# A nanobody against phosphopantetheine adenylyltransferase

The binder covers a surface of Staphylococcus aureus phosphopantetheine adenylyltransferase formed by two helical stretches and neighbouring loops, where aromatic, aliphatic and acidic side chains mix.

Target sequence: MEHTIAVIPGSFDPITYGHLDIIERSTDRFDEIHVCVLKNSKKEGTFSLEERMDLIEQSVKHLPNVKVHQFSGLLVDYCEQVGAKTIIRGLRAVSDFEYELRLTSMNKKLNNEIETLYMNV

Starting nanobody: QVQLQESGGGLVQAGGSLRLSCAASGGSLSTYDMGWFRQAPGKEREFVAASDSRGKLTYYADSVRGRFTISRDNAKNTVYLEMNSLKPEDTAVYYCAAVPDFSWGALFRGEPDFWGQGTQVTVSS

Backbone model:
């Protein structure tokens, strides 16, 4: 049986119900879910990395196959390092579709073994 | 447009318990992230607790974690703050606050869209 890992990336500053919804809906599809917090954010920064990770940990403690990690650099490199072949992203509005498609295409070009799945929020 | 009214404050001895209520009118709490704040005399208003619109995410200030519980009953359009193991330093006016759902980060910045009028909690030793 193949062990599957999916990655859910974000800044999570802080985690919202929209994020938690995506995480919960993913748990039955993969053996492990890695919620990956972007370490190097340039936005106004409401919470430190430690605070953001702690809130996520509290919010997902009922989900035994969810792990919280931090990353920097290219997301596809993190995926390769941990053996994840799927990135999961939320899609909130049709107006973001072209942007998301460009990101997905770029990640696929960087590593064609990694697929991106979108979930409506 | 939503209007918030706190109740349940009063005088309680240290170690005691108290339950605050925040009733909303003019809007449904099911579309709001809710929070509690408090302000002691001579101090700045501080964050106490928050609950997202679904009641699935909660967050507490370190000073109250483990002692206070925020909860909501959307059918009654009411948010609660259950306060246990009360200490004299919990003495303050407690305020209920609201922001639209998915926006609860604003609560942590002290920038809610709506405030209640406040209810006094006094903890004596």
């Amino acid at each position: 049986m193949e062990h599957t890992i999916a990655v859910i990336p974000g800044s999570f500053d802080p985690i919202t119900y929209g994020h938690l919804d995506i995480i919960e809906r993913s748990t039955d599809r993969f053996d492990e879910i890695h919620v990956c917090v972007l370490k190097n954010s340039k936005k106004e920064g409401t919470f430190s990395l430690e605070e953001r990770m702690d809130l996520i940990e509290q919010s997902v403690k009922h989900l035994p196959n969810v792990k919280v990690h931090q990353f920097s650099g290219l997301l596809v490199d993190y995926c390769e390092q941990v053996g994840a072949k799927t990135i999961i992203r939320g899609l909130r509005a049709v107006s973001d579709f072209e942007y998301e498609l460009r990101l997905t295409s770029m990640n696929k070009k960087l590593n064609n073994e990694i697929e991106t799945l979108y979930m409506n929020v | 447009q939503v209007q918030l009214q706190e109740s349940g404050g009063g005088l309680v001895q240290a170690g005691g318990s108290l339950r605050l209520s925040c009733a909303a009118s003019g809007g449904s709490l099911s579309t709001y992230d809710m929070g509690w704040f408090r302000q002691a005399p001579g101090k700045e208003r501080e964050f106490v607790a928050a609950s997202d619109s679904r009641g699935k995410l909660t967050y507490y200030a370190d000073s109250v974690r483990g002692r206070f519980t925020i909860s909501r009953d959307n059918a009654k359009n009411t948010v609660y703050l259950e306060m246990n193991s009360l200490k004299p330093e919990d003495t303050a006016v407690y305020y209920c606050a609201a922001v639209p759902d998915f926006s609860w980060g604003a609560l942590f910045r002290g920038e809610p869209d709506f405030w209640g009028q406040g209810t006094q909690v006094t903890v004596s030793s």

Every structure and change in binding described here is computed, not measured. Numbering runs sequentially along each chain, without an antibody scheme. Edits are always in the binder, whose variable loops are CDR1, CDR2 and CDR3. Each trial is compared with the reference, the best design so far. The first reference is the starting nanobody, which has no reliably modelled pose.

## Around target Y17 and F47

Trial 1. What follows from K to R at position 56 in CDR2, with F to I at 108 and R to K at 109 in CDR3?

Result: Predicted binding is improved, and this becomes the reference. Binder R56 forms salt bridges with target D21 and E24, while I108 rests against target F47. Binder K109 lies along target T46 and F47, hydrogen-bonds to the T46 backbone and pairs with E51. Complementary charges beside nonpolar packing plausibly settle the pose, though no edit is isolated.

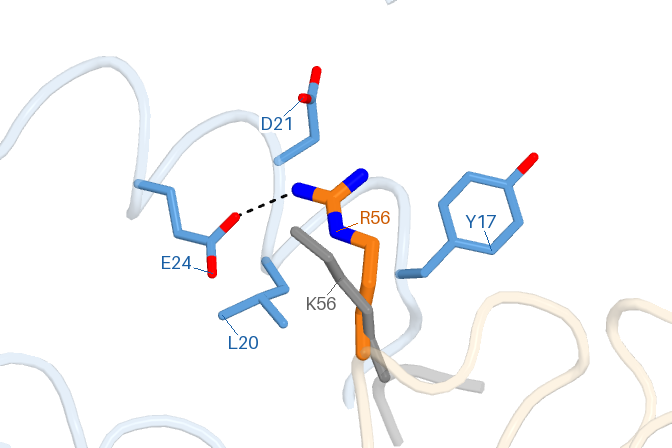
K to R at 56 near target Y17, L20, D21 and E24, with the old side chain gray, the new orange and target residues blue. Here and below, any dashes link polar atoms that lie close in one sampled model; the text goes by what most predictions agree on, which may be fewer bonds.

Trial 2. How do L to I at position 29 (CDR1), R to T at 54 (CDR2), D to S at 101 and P to A at 112 (both CDR3) fare?

Result: The modelled interface improves, and all four are kept. Binder T54 still packs against target Y17, without arginine's hydrogen bond. Position 101 loses a faint Y17 contact; 29 and 112 have no stable contact either way. Binder R56 now meets Y17 as F102 leaves it, a rearrangement that may contribute.

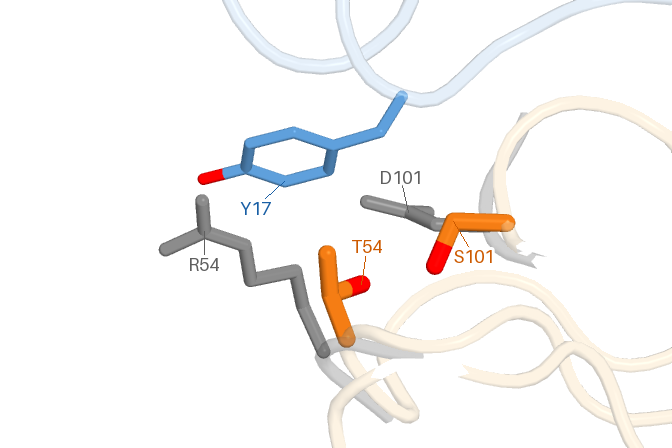
R to T at 54 and D to S at 101, with target Y17.

Trial 3. What about T to R at position 54, V to A at 99 (CDR3) and K to R at 109?

Result: This is a poorer predicted binder. Binder R54 still meets target Y17, and 99 remains without steady contact. R109 keeps target F47 and E51 but loses the packing and backbone hydrogen bond at T46, suggesting that lysine's smaller tip fits better.

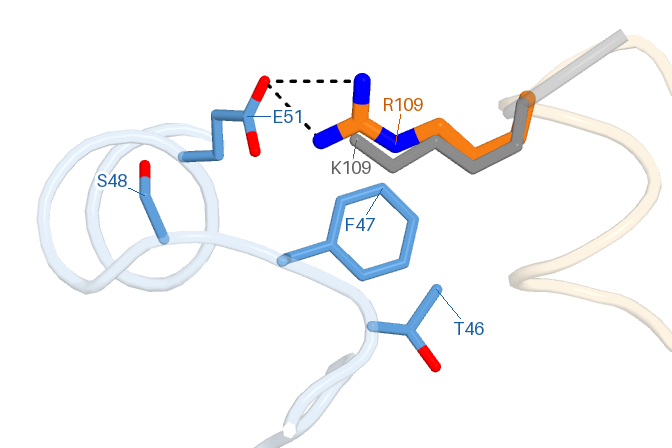
K to R at 109, with target T46, F47, S48 and E51.

## The target's D54 helix and nearby loops

Trial 4. What do Y to R at position 59 (CDR2) and W to M at 104 (CDR3) do?

Result: Predicted binding is sharply reduced, with no reliable pose. In the reference, binder Y59 hydrogen-bonds to target D54 and packs against D54, L55 and Q58. Binder W104 contacts target P14 and L55 and hydrogen-bonds to the I15 backbone. Flexible replacements probably cannot match these flat rings, and methionine has no side-chain donor.

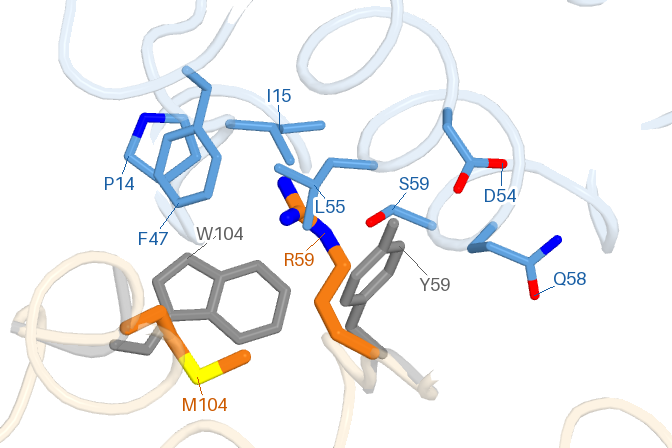
Y to R at 59 and W to M at 104, overlaid on the reference pose near target P14, I15, D54, L55 and Q58.

Trial 5. What comes of D to S at position 33 (CDR1) and T to K at 58 (CDR2)?

Result: The pair is predicted to be helpful and is carried forward. Binder 33 has no lasting contact, and binder 58 only grazes target Q58, before and after. Contacts do not explain the gain, although a more positive binder might suit this acidic patch.

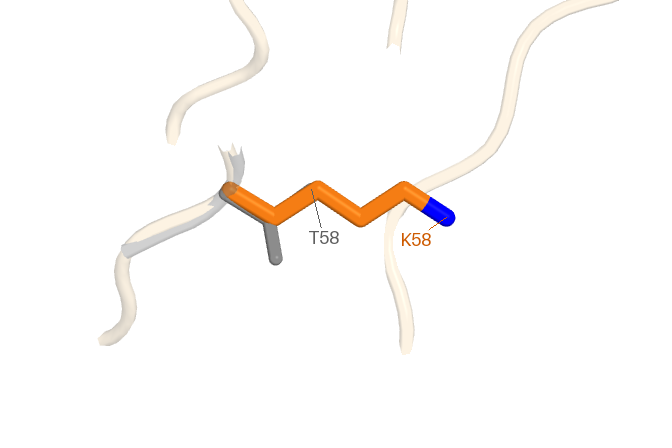
T to K at 58, with no target residue near enough to draw.

Trial 6. How does the design respond to D to L at position 52 (CDR2), R to N at 56 and G to F at 105 (CDR3)?

Result: The modelled interface deteriorates greatly, leaving the pose uncertain. Binder D52 only brushes target Y17 in the reference, as G105 does P14 and F47. Bulkier residues may crowd these spots, while neutral N56 cannot keep the salt bridge to target E24.

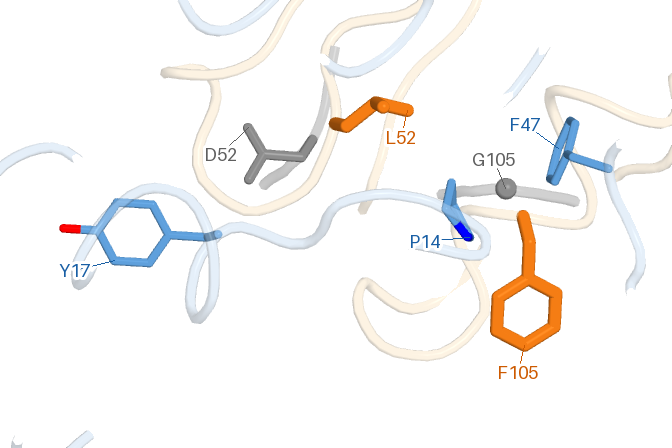
G to F at 105 and D to L at 52, overlaid on the reference pose near target P14, Y17 and F47.

Trial 7. What happens with Y to F at position 59 and G to L at 105?

Result: They are predicted to be very harmful, and no dependable pose emerges. Binder F59 keeps the ring but lacks the hydroxyl that bonds to target D54. Leucine adds bulk where glycine sits close to target P14 and F47. Either could be responsible.

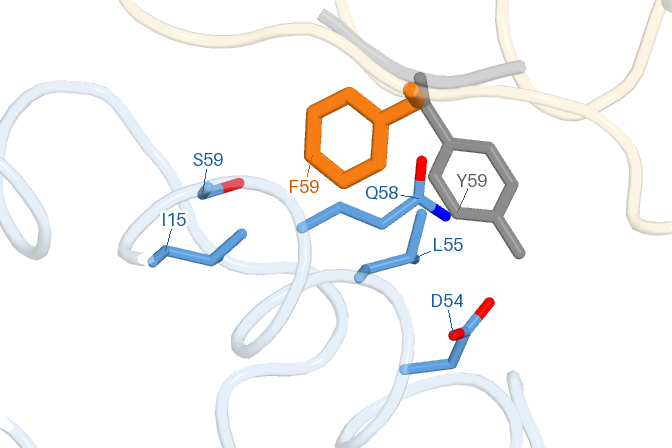
Y to F at 59, with target I15, D54, L55, Q58 and S59.

Trial 8. And D to N at position 52, Y to K at 59 and K to R at 109?

Result: This is a far poorer predicted binder, without a settled pose. Binder N52 removes a charge near target Y17, and R109 repeats an edit from trial 3. Binder K59 could in principle pair with target D54, but charge may not replace ring packing.

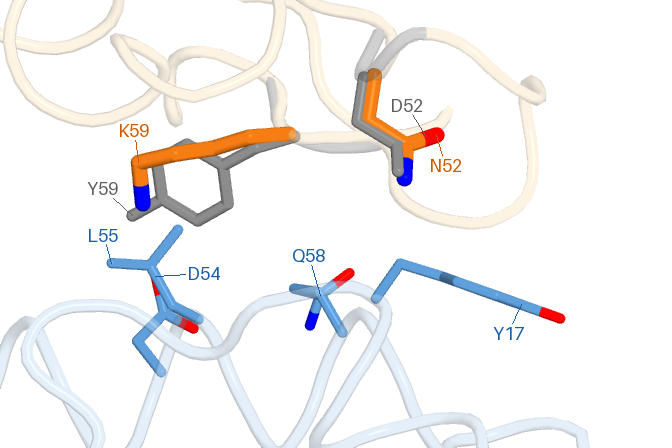
Y to K at 59 and D to N at 52, overlaid on the reference pose near target Y17, D54, L55 and Q58.

## CDR2 and the target's Y17 helix

Trial 9. What is the effect of T to A at position 54, R to K at 56 and L to E at 57, all in CDR2?

Result: Predicted binding is greatly reduced, and the pose becomes unreliable. In the reference, binder L57 nestles against target I15, T16, Y17 and L20, a largely nonpolar site where a carboxylate is probably costly. Binder A54 and K56 also offer target Y17 less surface.

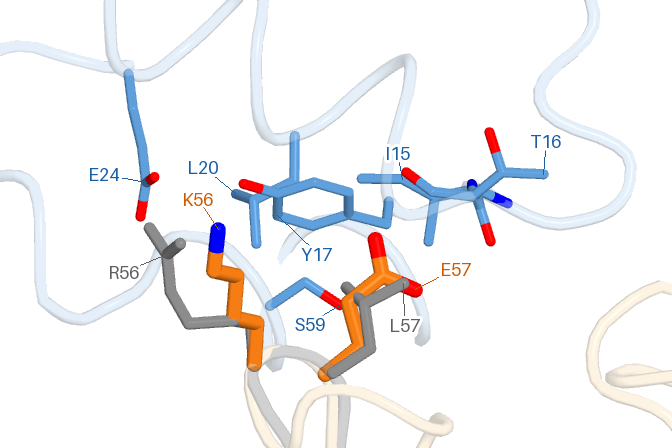
L to E at 57 and R to K at 56, overlaid on the reference pose near target I15, T16, Y17, L20 and E24.

Trial 10. How do T to L at position 54, R to Y at 56 and I to V at 108 perform?

Result: The modelled interface deteriorates. Binder L54 and Y56 both still pack against target Y17, and V108 adds target L55 to its F47 contact. The salt bridge to target E24 disappears, which may explain the decline, though a pose survives without it.

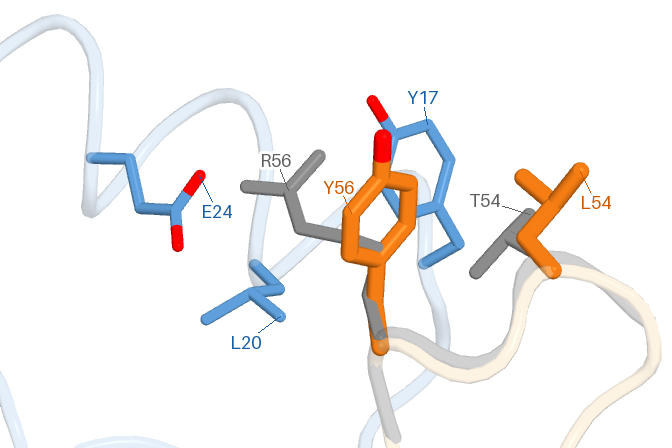
R to Y at 56 and T to L at 54, with target Y17, L20 and E24.

Trial 11. What about R to I at position 56, G to L at 105 and I to L at 108?

Result: The combination is predicted to be severely harmful, with no trustworthy pose. Binder I56 cannot pair with target E24, L105 again adds bulk, and L108 reshapes the side chain facing target F47. Their shares cannot be separated.

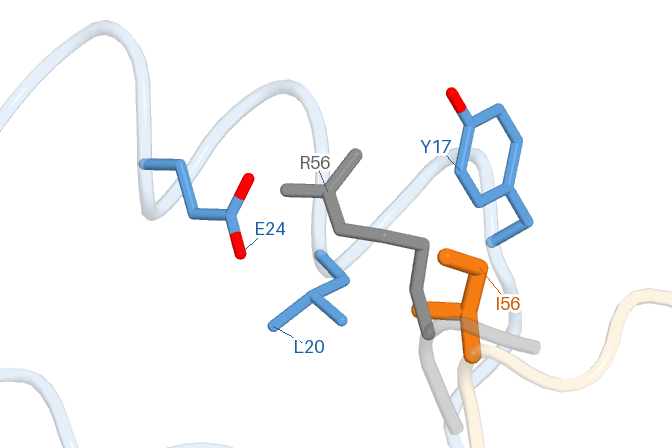
R to I at 56, with target Y17, L20 and E24.

Trial 12. What follows from T to P at position 54, L to Q at 57 and I to L at 108?

Result: Predicted binding is much reduced, and the placement is uncertain. Binder Q57 brings a polar amide to leucine's site by target I15 and L20, so even an uncharged polar group may be unwelcome. Proline could also distort CDR2 beside target Y17, and L108 remains a possible contributor.

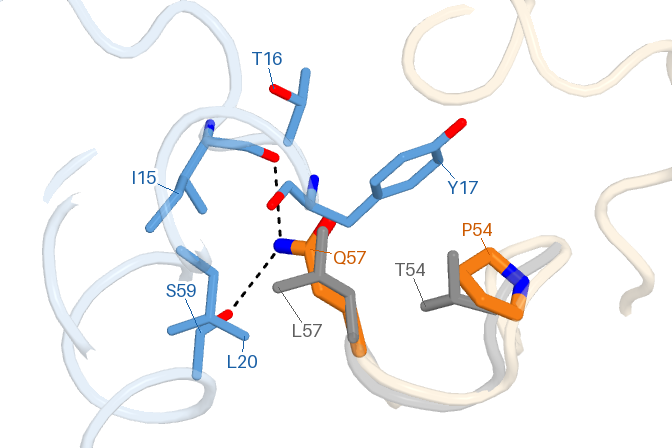
L to Q at 57 and T to P at 54, with target I15, T16, Y17 and L20.

Trial 13. How do R to G at position 56, I to R at 108 and K to R at 109 fare?

Result: The modelled interface deteriorates drastically and has no convincing pose. Binder G56 has no side chain for target Y17 or E24. R108 puts charge where isoleucine meets target F47, and R109 may again forfeit target T46.

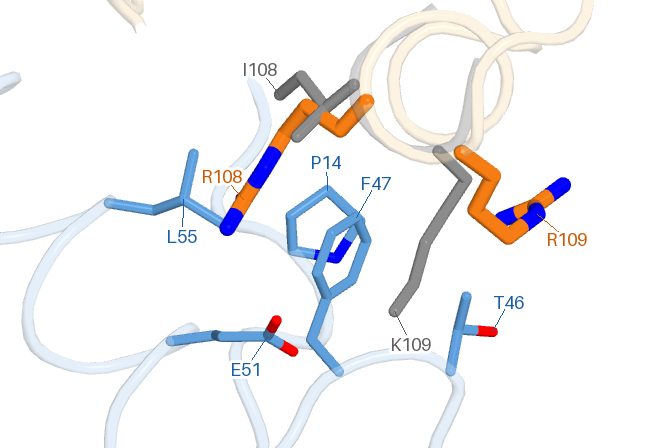
K to R at 109 and I to R at 108, overlaid on the reference pose near target T46, F47, E51 and L55.

Trial 14. What do T to D at position 54, R to I at 56 and K to I at 58 do?

Result: The variant is a much poorer predicted binder, lacking a reliable pose. It adds an acid beside target Y17, removes the partner of target E24 and drops a positive charge near target Q58. Each shift plausibly disfavors an acidic surface.

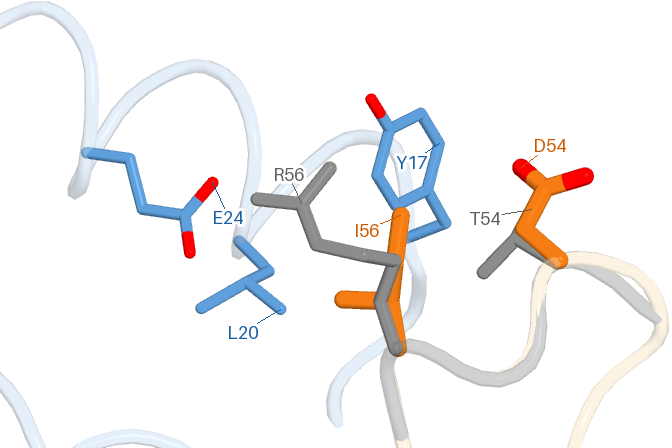
R to I at 56 and T to D at 54, overlaid on the reference pose near target Y17, L20 and E24.

## CDR3 and the surrounding contacts

Trial 15. What comes of P to S at position 100, F to T at 102 and E to G at 111, all in CDR3?

Result: Predicted binding is improved, making this the reference. None of these positions holds a steady target contact before or after, so contacts offer no explanation. Altered loop flexibility or reduced negative charge might help.

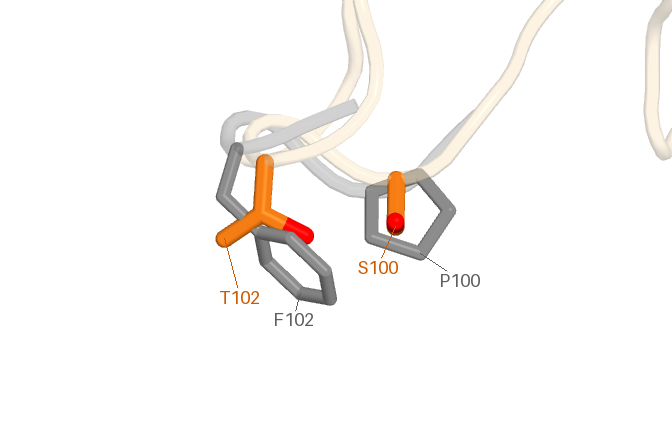
P to S at 100 and F to T at 102, with no target residue near enough to draw.

Trial 16. What happens with R to K at position 56, Y to V at 59 and G to L at 105?

Result: These edits are predicted to be strongly harmful, leaving no credible pose. Binder K56 keeps its charge but may reach target E24 less well. V59 lacks the ring and hydroxyl that engage the target's D54 helix, and L105 may crowd target P14 and F47.

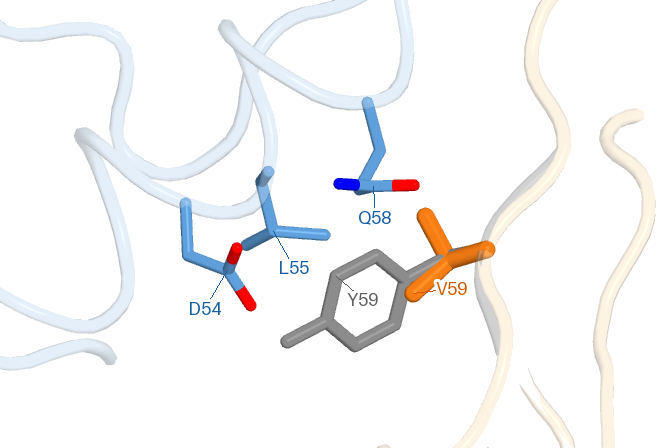
Y to V at 59, overlaid on the reference pose near target D54, L55 and Q58.

## What this target wants

The best design comes from trial 15 and retains the edits of trials 1, 2 and 5. It is a far better predicted binder than the start, with moderate confidence in its modelled interface.

Final nanobody: QVQLQESGGGLVQAGGSLRLSCAASGGSISTYSMGWFRQAPGKEREFVAASDSTGRLKYYADSVRGRFTISRDNAKNTVYLEMNSLKPEDTAVYYCAAVSSTSWGALIKGGADFWGQGTQVTVSS

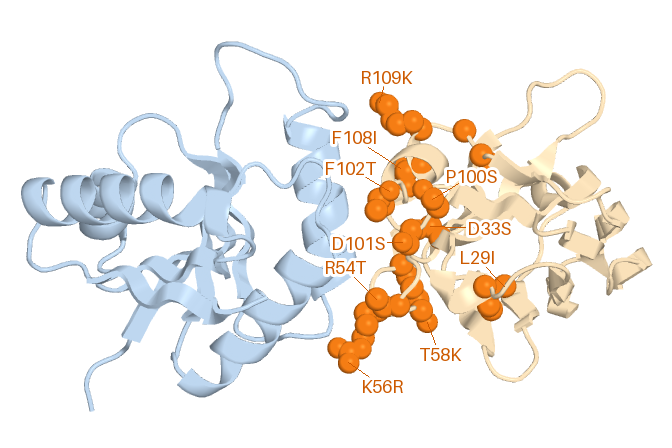
The whole final complex, with the target pale blue, the binder pale orange and side chains that differ from the start as orange spheres.

Since every trial combines edits, individual preferences are inferences. In CDR2, the predictions favor T54 against target Y17, R56 spanning target Y17 and E24, nonpolar L57 against target I15 through L20, and Y59 offering ring and hydroxyl to the target's D54 helix. Framework R65 also pairs with target D54, while binder D62 brings a like charge close to it, an untested weak point.

In CDR3, they favor W104 for target L55 and the I15 backbone, tiny G105, aliphatic I108 on target F47, and K109 for target T46, F47 and E51. They argue against polar residues at binder 57, bulk at 105, loss of the aromatics at 59 and 104, and replacing R56 or K109, even with the same charge.